The surface that this binder covered, on a putative glycoside hydrolase protein, was a broad face of helices with a short strand at one edge. Leucines, valines and aromatic rings were spread across it among polar and charged side chains. The binder was a helical miniprotein of 82 residues that laid its second and third helices along this face. Every structure and every effect on binding described here came from computation, not from an experiment.

The target sequence was: MSIDIEKLKTLCKAVISTNDQYLEDELNPQKHQAYLDAEDALTEVLIPGVVLALIADNERLQKSRIPAGLYRELLALRELRDQTKKYVDSYLLDEVESAELCVSEDQHLCAAELSECLMDAFEAHWDSAMSSAAPNAPEAQ

The starting binder, and the first running best, was: MEEEEVKKVEEVLRKSLDDPNVNLLELGEYVVKYMVKLYVYYMEAPTEEDAEEMKKKIKEYNPRMMKLYVKVIKKKKEREKQ

Predicted structure:
């Protein structure tokens, strides 16, 4: 169901405004009728099906945090990802000799190959987690 | 809850320091999995305040786990030279 949020917002504001104006001048039949007309217009749109759709959307959004700003969130995530790479580069490539490591009983990798494997695993977990938690992941800007 | 998971990962890393047969690739992938999980907690934080606190924890925990992992690598490499 596609809900015209701006139309609904306008109708709600009209009911509130006309009700306020009516309550300030309760003997004015034109102001009373303006409120009734605004209420009728809202009621034609705000039916139970629409309310249920809005509730469902709200429940879906509350199950996942909505970023306050896409750009700010992308910068924060990129910064944290870059920190991970810096620590891998610093500790694997600079601090551990580049000669082959026996990573398992029958596998040997140099520090650079190990770093690449870990970054590939990171990106795979990242893509999986972001797809499950937020279908519109912030990696696309 | 995230503190308990990080402590569990760090305990595994510390035990791996003494394991001459540790699989460094599997261990590294395990650490990376939990590093990503902390980003998920950041994304799922219910408030901006909780998200900012989680971001600070990520900046503390992820480098700390990587430092321990590198120590495991260095220890295994030291054993191989002997």
């Amino acid at each position: 169901m596609s809900i015209d949020i701006e139309k609904l917002k306008t109708l709600c504001k009209a009911v509130i405004s006309t009700n306020d104006q009516y309550l300030e001048d309760e003997l004015n039949p034109q102001k009373h009728q303006a409120y009734l007309d605004a209420e009728d217009a809202l009621t034609e749109v705000l039916i139970p099906g629409v309310v249920l759709a809005l509730i469902a959307d709200n429940e879906r959004l509350q199950k996942s945090r909505i970023p306050a700003g896409l750009y700010r969130e992308l910068l924060a995530l990129r910064e944290l990802r870059d920190q991970t790479k810096k620590y891998v580069d610093s500790y694997l490539l600079d601090e551990v000799e580049s000669a082959e490591l026996c990573v398992s009983e029958d596998q040997h990798l140099c520090a650079a190959e190990l770093s690449e494997c870990l970054m590939d695993a990171f990106e795979a977990h990242w893509d999986s987690a972001m797809s499950s938690a937020a279908p519109n992941a912030p990696e696309a800007q | 809850m995230e503190e308990e998971e990080v402590k569990k990962v760090e305990e595994v890393l510390r035990k791996s320091l003494d394991d001459p047969n540790v699989n460094l690739l599997e261990l590294g992938e395990y650490v990376v999995k939990y590093m990503v999980k902390l980003y998920v907690y950041y994304m799922e934080a219910p408030t901006e305040e909780d998200a900012e606190e989680m971001k600070k924890k990520i900046k503390e925990y992820n480098p700390r786990m990587m430092k321990l992992y590198v120590k495991v690598i260095k220890k295994k490499k030291e054993r191989e030279k002997q």

In trial 1, the binder edits L24N, E44L and A45K were predicted to be highly detrimental to binding. Binder L24, at the start of helix 2, had rested against V103 of the target's strand, with their backbones hydrogen-bonded, while positions 44 and 45 had no stable contact. The variant could not be placed reliably on the target. Asparagine can make the same backbone bond, so losing leucine's nonpolar surface was a plausible cause, although edits made together cannot be judged separately.

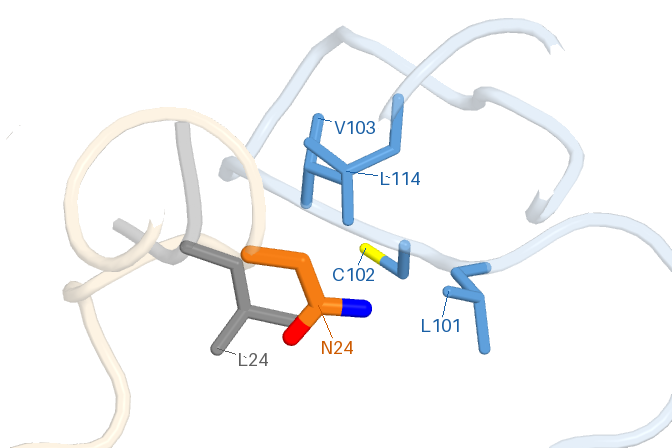
L24N is overlaid on the earlier pose near target V103 and L114, with the old side chain gray, the new one orange and target residues blue. Each close-up shows one of several predicted models, with close polar atoms joined by dashes; some don't hold up in repeat predictions, and the text doesn't count them.

Trial 2 made L25V and K33M in helix 2, which together were modelled as binding-neutral. The shorter valine met target V103 instead of C117, and methionine lay against target H125 as lysine had. Position 33 apparently could do without its charge. The running best was unchanged.

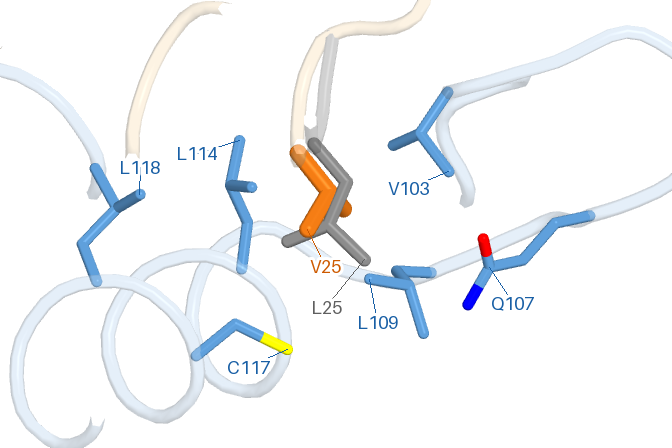
L25V is shown with target V103, L114 and C117.

With V32K and V36M in trial 3, predicted binding went down sharply. These helix 2 valines had sat against the target's A121 and F122, and its F122 and H125, respectively. No dependable pose remained. Burying a lysine's charge among nonpolar groups is costly and may explain this, though the longer methionine could also have crowded the rings.

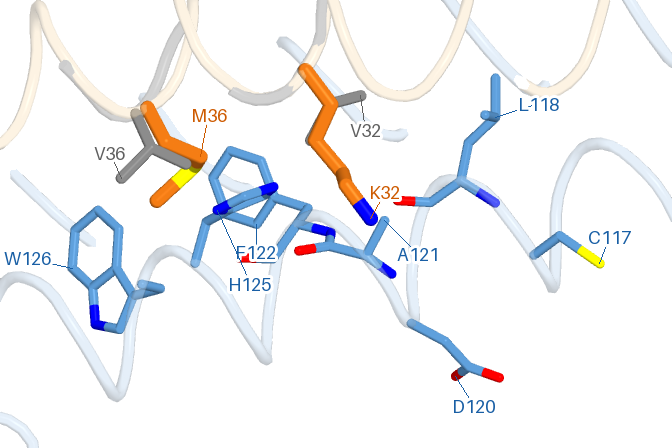
V32K and V36M are overlaid on the earlier pose beside target A121, F122 and H125.

For computed binding, V22A and K81L in trial 4 were neutral, and neither was kept. Binder loop position 22 only grazed target V103 with either side chain. Leucine at 81, at the end of helix 3, gave up a salt bridge to target E97, suggesting that this peripheral charge pair contributed little.

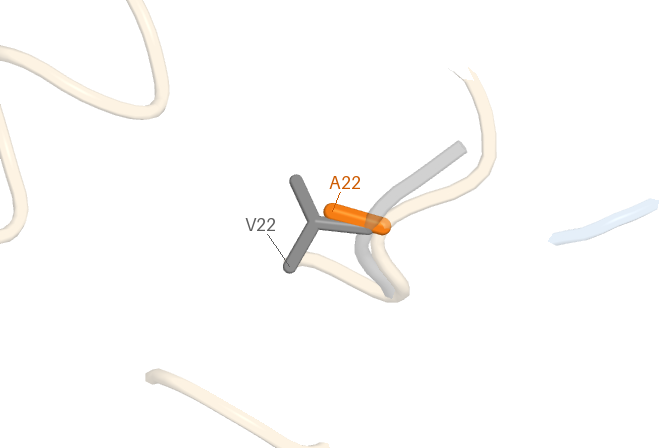
V22A is shown with no target residue near enough to draw.

In trial 5, E29V, E48R and E80L were predicted neither to help nor to hinder binding, and were dropped. Valine at 29 settled against target A121, which glutamate had only brushed. Arginine at 48 lost the salt bridge to target R72, and leucine at 80 kept the contact with target C102. These changes may have been individually small, or may have cancelled.

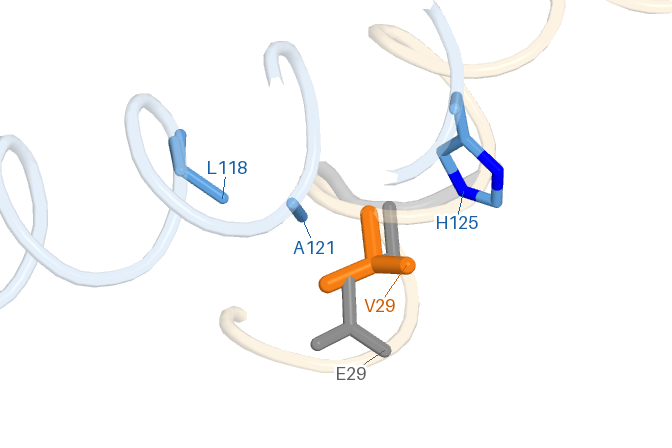
E29V is shown with target L118, A121 and H125.

When trial 6 made L24P, V36I and Y69G, modelled binding went down. The original residues had touched target V103, the F122 and H125 rings, and L118, respectively, and the variant's placement was uncertain. Proline has no backbone NH to offer a strand, isoleucine adds bulk, and glycine removes a ring while loosening a helix. Any of these could have contributed.

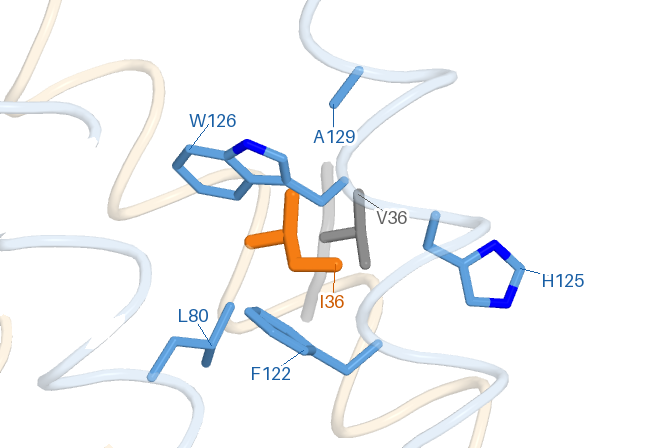
V36I is shown among target F122, H125 and W126.

Trial 7's M35Q and K74Y were computed to be strongly detrimental to binding. Binder M35 in helix 2 had lain against target T84, and binder K74 in helix 3 had formed a salt bridge with target E95. With no trustworthy pose to inspect, the added polarity at 35 and the lost charge at 74 both remained possible causes.

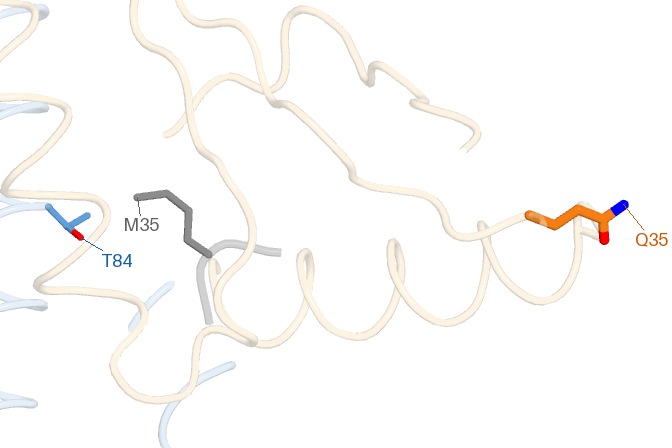
M35Q is overlaid on the earlier pose next to target T84.

For this binder, I73K, K76M and K81Q in trial 8 greatly hindered predicted binding. Binder I73 in helix 3 had nestled against target V96 and L101, whereas K76 only skimmed the strand. The variant found no convincing placement. Since K81 had been replaced without apparent cost in trial 4, a charge at nonpolar position 73 was the likeliest explanation.

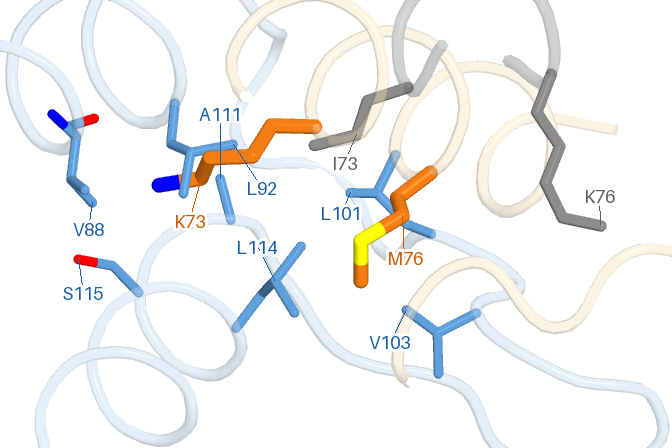
I73K and K76M are overlaid on the earlier pose near target L92, L101 and V103.

With Y39P and P63A in trial 9, predicted binding went up, giving a new running best. Binder Y39 in helix 2 had touched target L77, L80 and W126 and hydrogen-bonded to the backbone of L80 and R81. Proline kept only the L80 and W126 contacts, which hardly explained a gain. Alanine at 63 still met target Y87, and nearby, binder K59 gained a hydrogen bond to target Q83 while M66 reached Y87. Removing a proline may have let helix 3 sit better, but neither edit was tested alone.

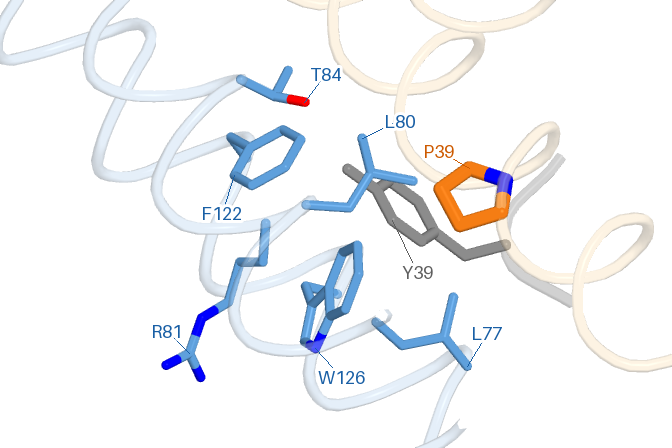
Y39P is shown with target L77, L80, R81 and W126.

In trial 10, K59R, A63W and M66L, all in helix 3, were detrimental to modelled binding. Arginine lost the hydrogen bond to target Q83, and tryptophan made no lasting contact where alanine had met target Y87. Methionine at 66 had spanned target Y87, V88, Y91 and L92, but leucine reached only Y87. A flexible, unbranched chain may have suited that patch better.

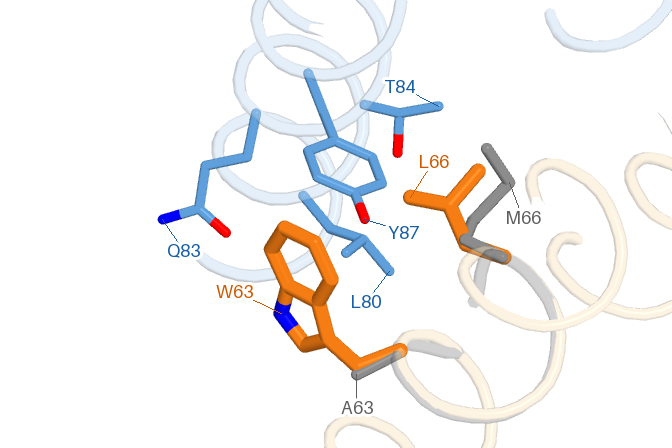
M66L and A63W are shown near target T84 and Y87, with the old binder overlaid on the new pose.

Trial 11 made K59Y, N62V and A63K, which helped predicted binding and were carried forward. Tyrosine traded lysine's hydrogen bond for packing against target L80 and Q83. Valine sat against target T84 and Y87, which asparagine had scarcely reached, and lysine at 63 kept the Y87 contact. Broader nonpolar contact along helix 3 was a reasonable explanation, although salt bridges to target R72 and E79 also appeared elsewhere.

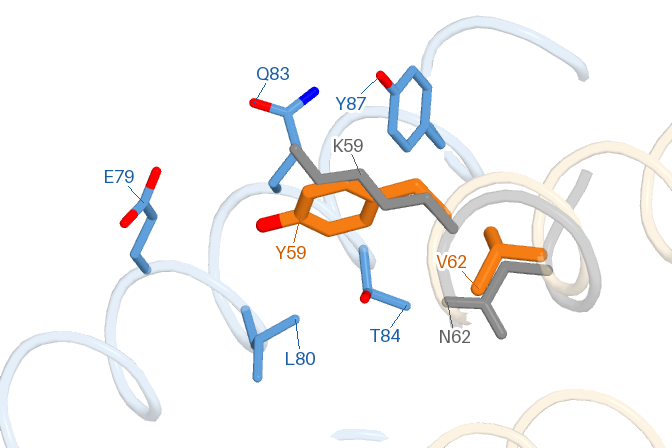
K59Y and N62V are shown with target L80, Q83, T84 and Y87.

After L17I, K33R and P39E in trial 12, computed binding rose, and this variant became the running best. Position 17, in helix 1, stayed off the interface, and arginine at 33 kept the contact with target H125. Where proline had simply leaned on target W126, glutamate lay against L80 and hydrogen-bonded to T84 and W126. A carboxylate can accept bonds from threonine's hydroxyl and tryptophan's ring NH, and glutamate fits a helix better than proline. Position 39 was thus the probable, though unproven, source of the gain.

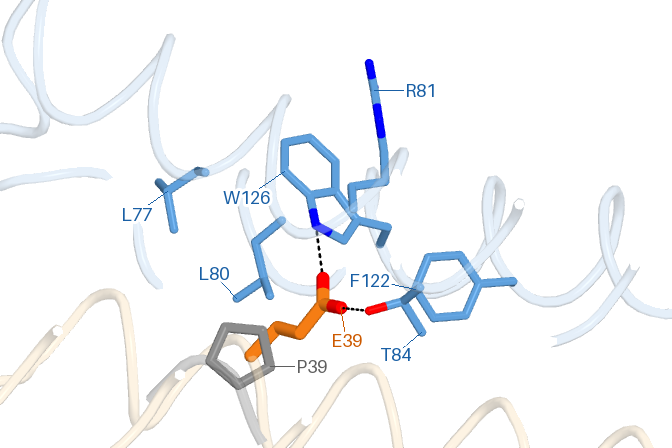
P39E is shown with target L80, T84 and W126.

For binding to the target, trial 13's E29D, E48S and I58P were predicted to be detrimental. Aspartate at 29 left target A121 and hydrogen-bonded to H125, while position 48 stayed out of contact. Proline at 58 still touched target L80, but may have distorted helix 3. The bond from binder E39 to target W126 disappeared, a reminder that a new hydrogen bond must be weighed against losses elsewhere.

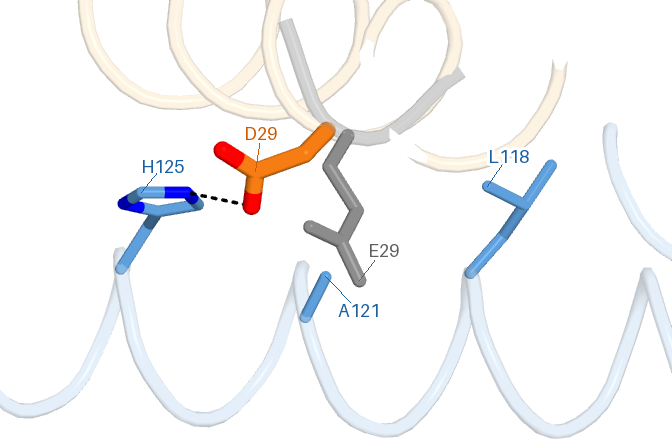
E29D is shown with target L118, A121 and H125.

In trial 14, A45Q, T47D and V70A severely hindered modelled binding. Binder V70 in helix 3 had touched target Y91, E95 and V96, whereas alanine reached only Y91. In the binder's loop, Q45 just brushed target E73 and D47 stayed clear. Hydrogen bonds to target W126 and C102 were also lost. A gap at 70 was the most direct explanation, but the loop edits could have shifted the helices.

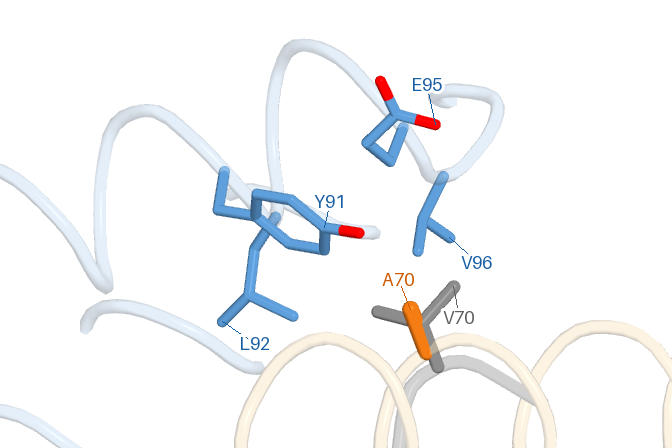
V70A is shown with target Y91, L92, E95 and V96.

With N23Q and A45Q in trial 15, predicted binding fell steeply. Binder N23 had only glanced off target V103 and S104, and A45 had no stable contact, yet the variant could not be reliably positioned. The contacts did not explain this. Trials 1 and 14 had also replaced A45 and fared very poorly, hinting that the shape of that loop mattered.

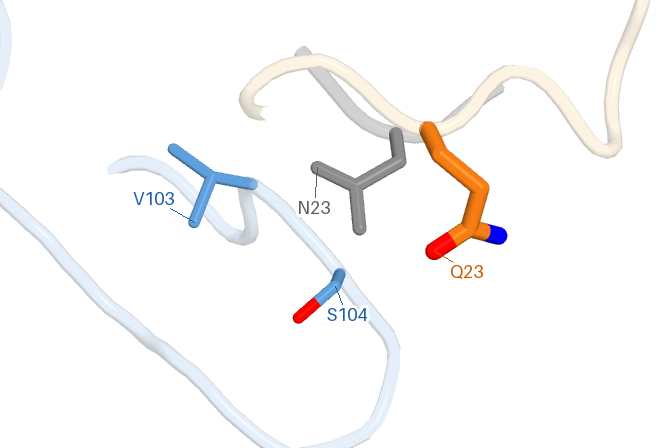
N23Q is overlaid on the earlier pose beside target V103 and S104.

In trial 16, R33Q and M35K were computed to be highly detrimental to binding. Binder R33 had rested on target H125, and M35 had by now settled against target V88 and F122. No credible pose emerged. Position 33 had tolerated losing its charge in trial 2, so suspicion fell on lysine in a nonpolar site, consistent with the result for glutamine there in trial 7.

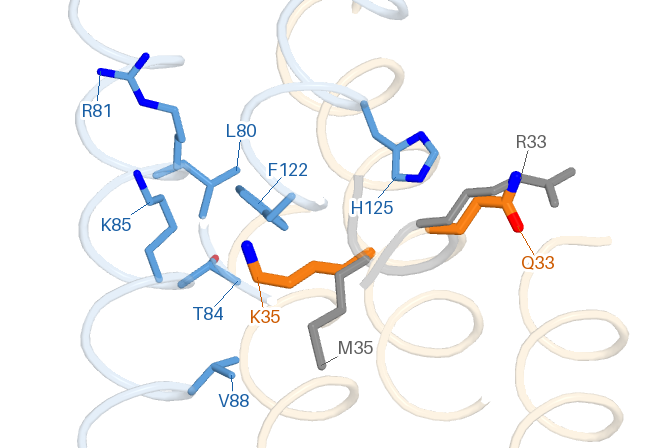
M35K and R33Q are overlaid on the earlier pose near target V88, F122 and H125.

The best design overall came from trial 12 and was predicted to bind far better than the start. Its net edits were L17I, K33R, Y39E, K59Y, N62V and P63K, and its sequence was: MEEEEVKKVEEVLRKSIDDPNVNLLELGEYVVRYMVKLEVYYMEAPTEEDAEEMKKKIYEYVKRMMKLYVKVIKKKKEREKQ

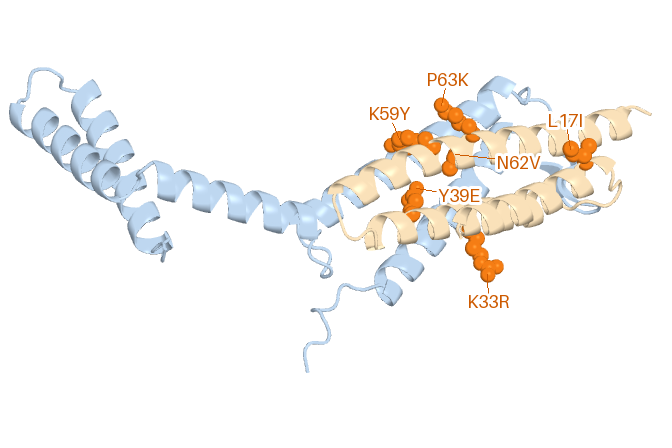
The final complex is shown with the target pale blue, the binder pale orange and side chains that differ from the start as orange spheres.

Against this target, the predictions favored a largely nonpolar face on two helices, though every inference rested on grouped edits. On binder helix 2, that meant leucine at 24, with its backbone bonded to target V103, and valines at 32 and 36 with methionine at 35 around target F122. Glutamate at 39 supplied an acceptor for target T84 and W126. On helix 3, the favored residues were tyrosine at 59 and valine at 62 along target L80 to Y87, then methionine at 66, valine at 70 and isoleucine at 73 across the patch running to target L101. Binder positions 22, 25, 48, 80 and 81 looked more forgiving, and 33 accepted several long side chains. The predictions argued against polar or charged residues at 24, 32, 35 and 73, trimming 69 or 70, proline at 24 or 58, and replacing loop residue A45.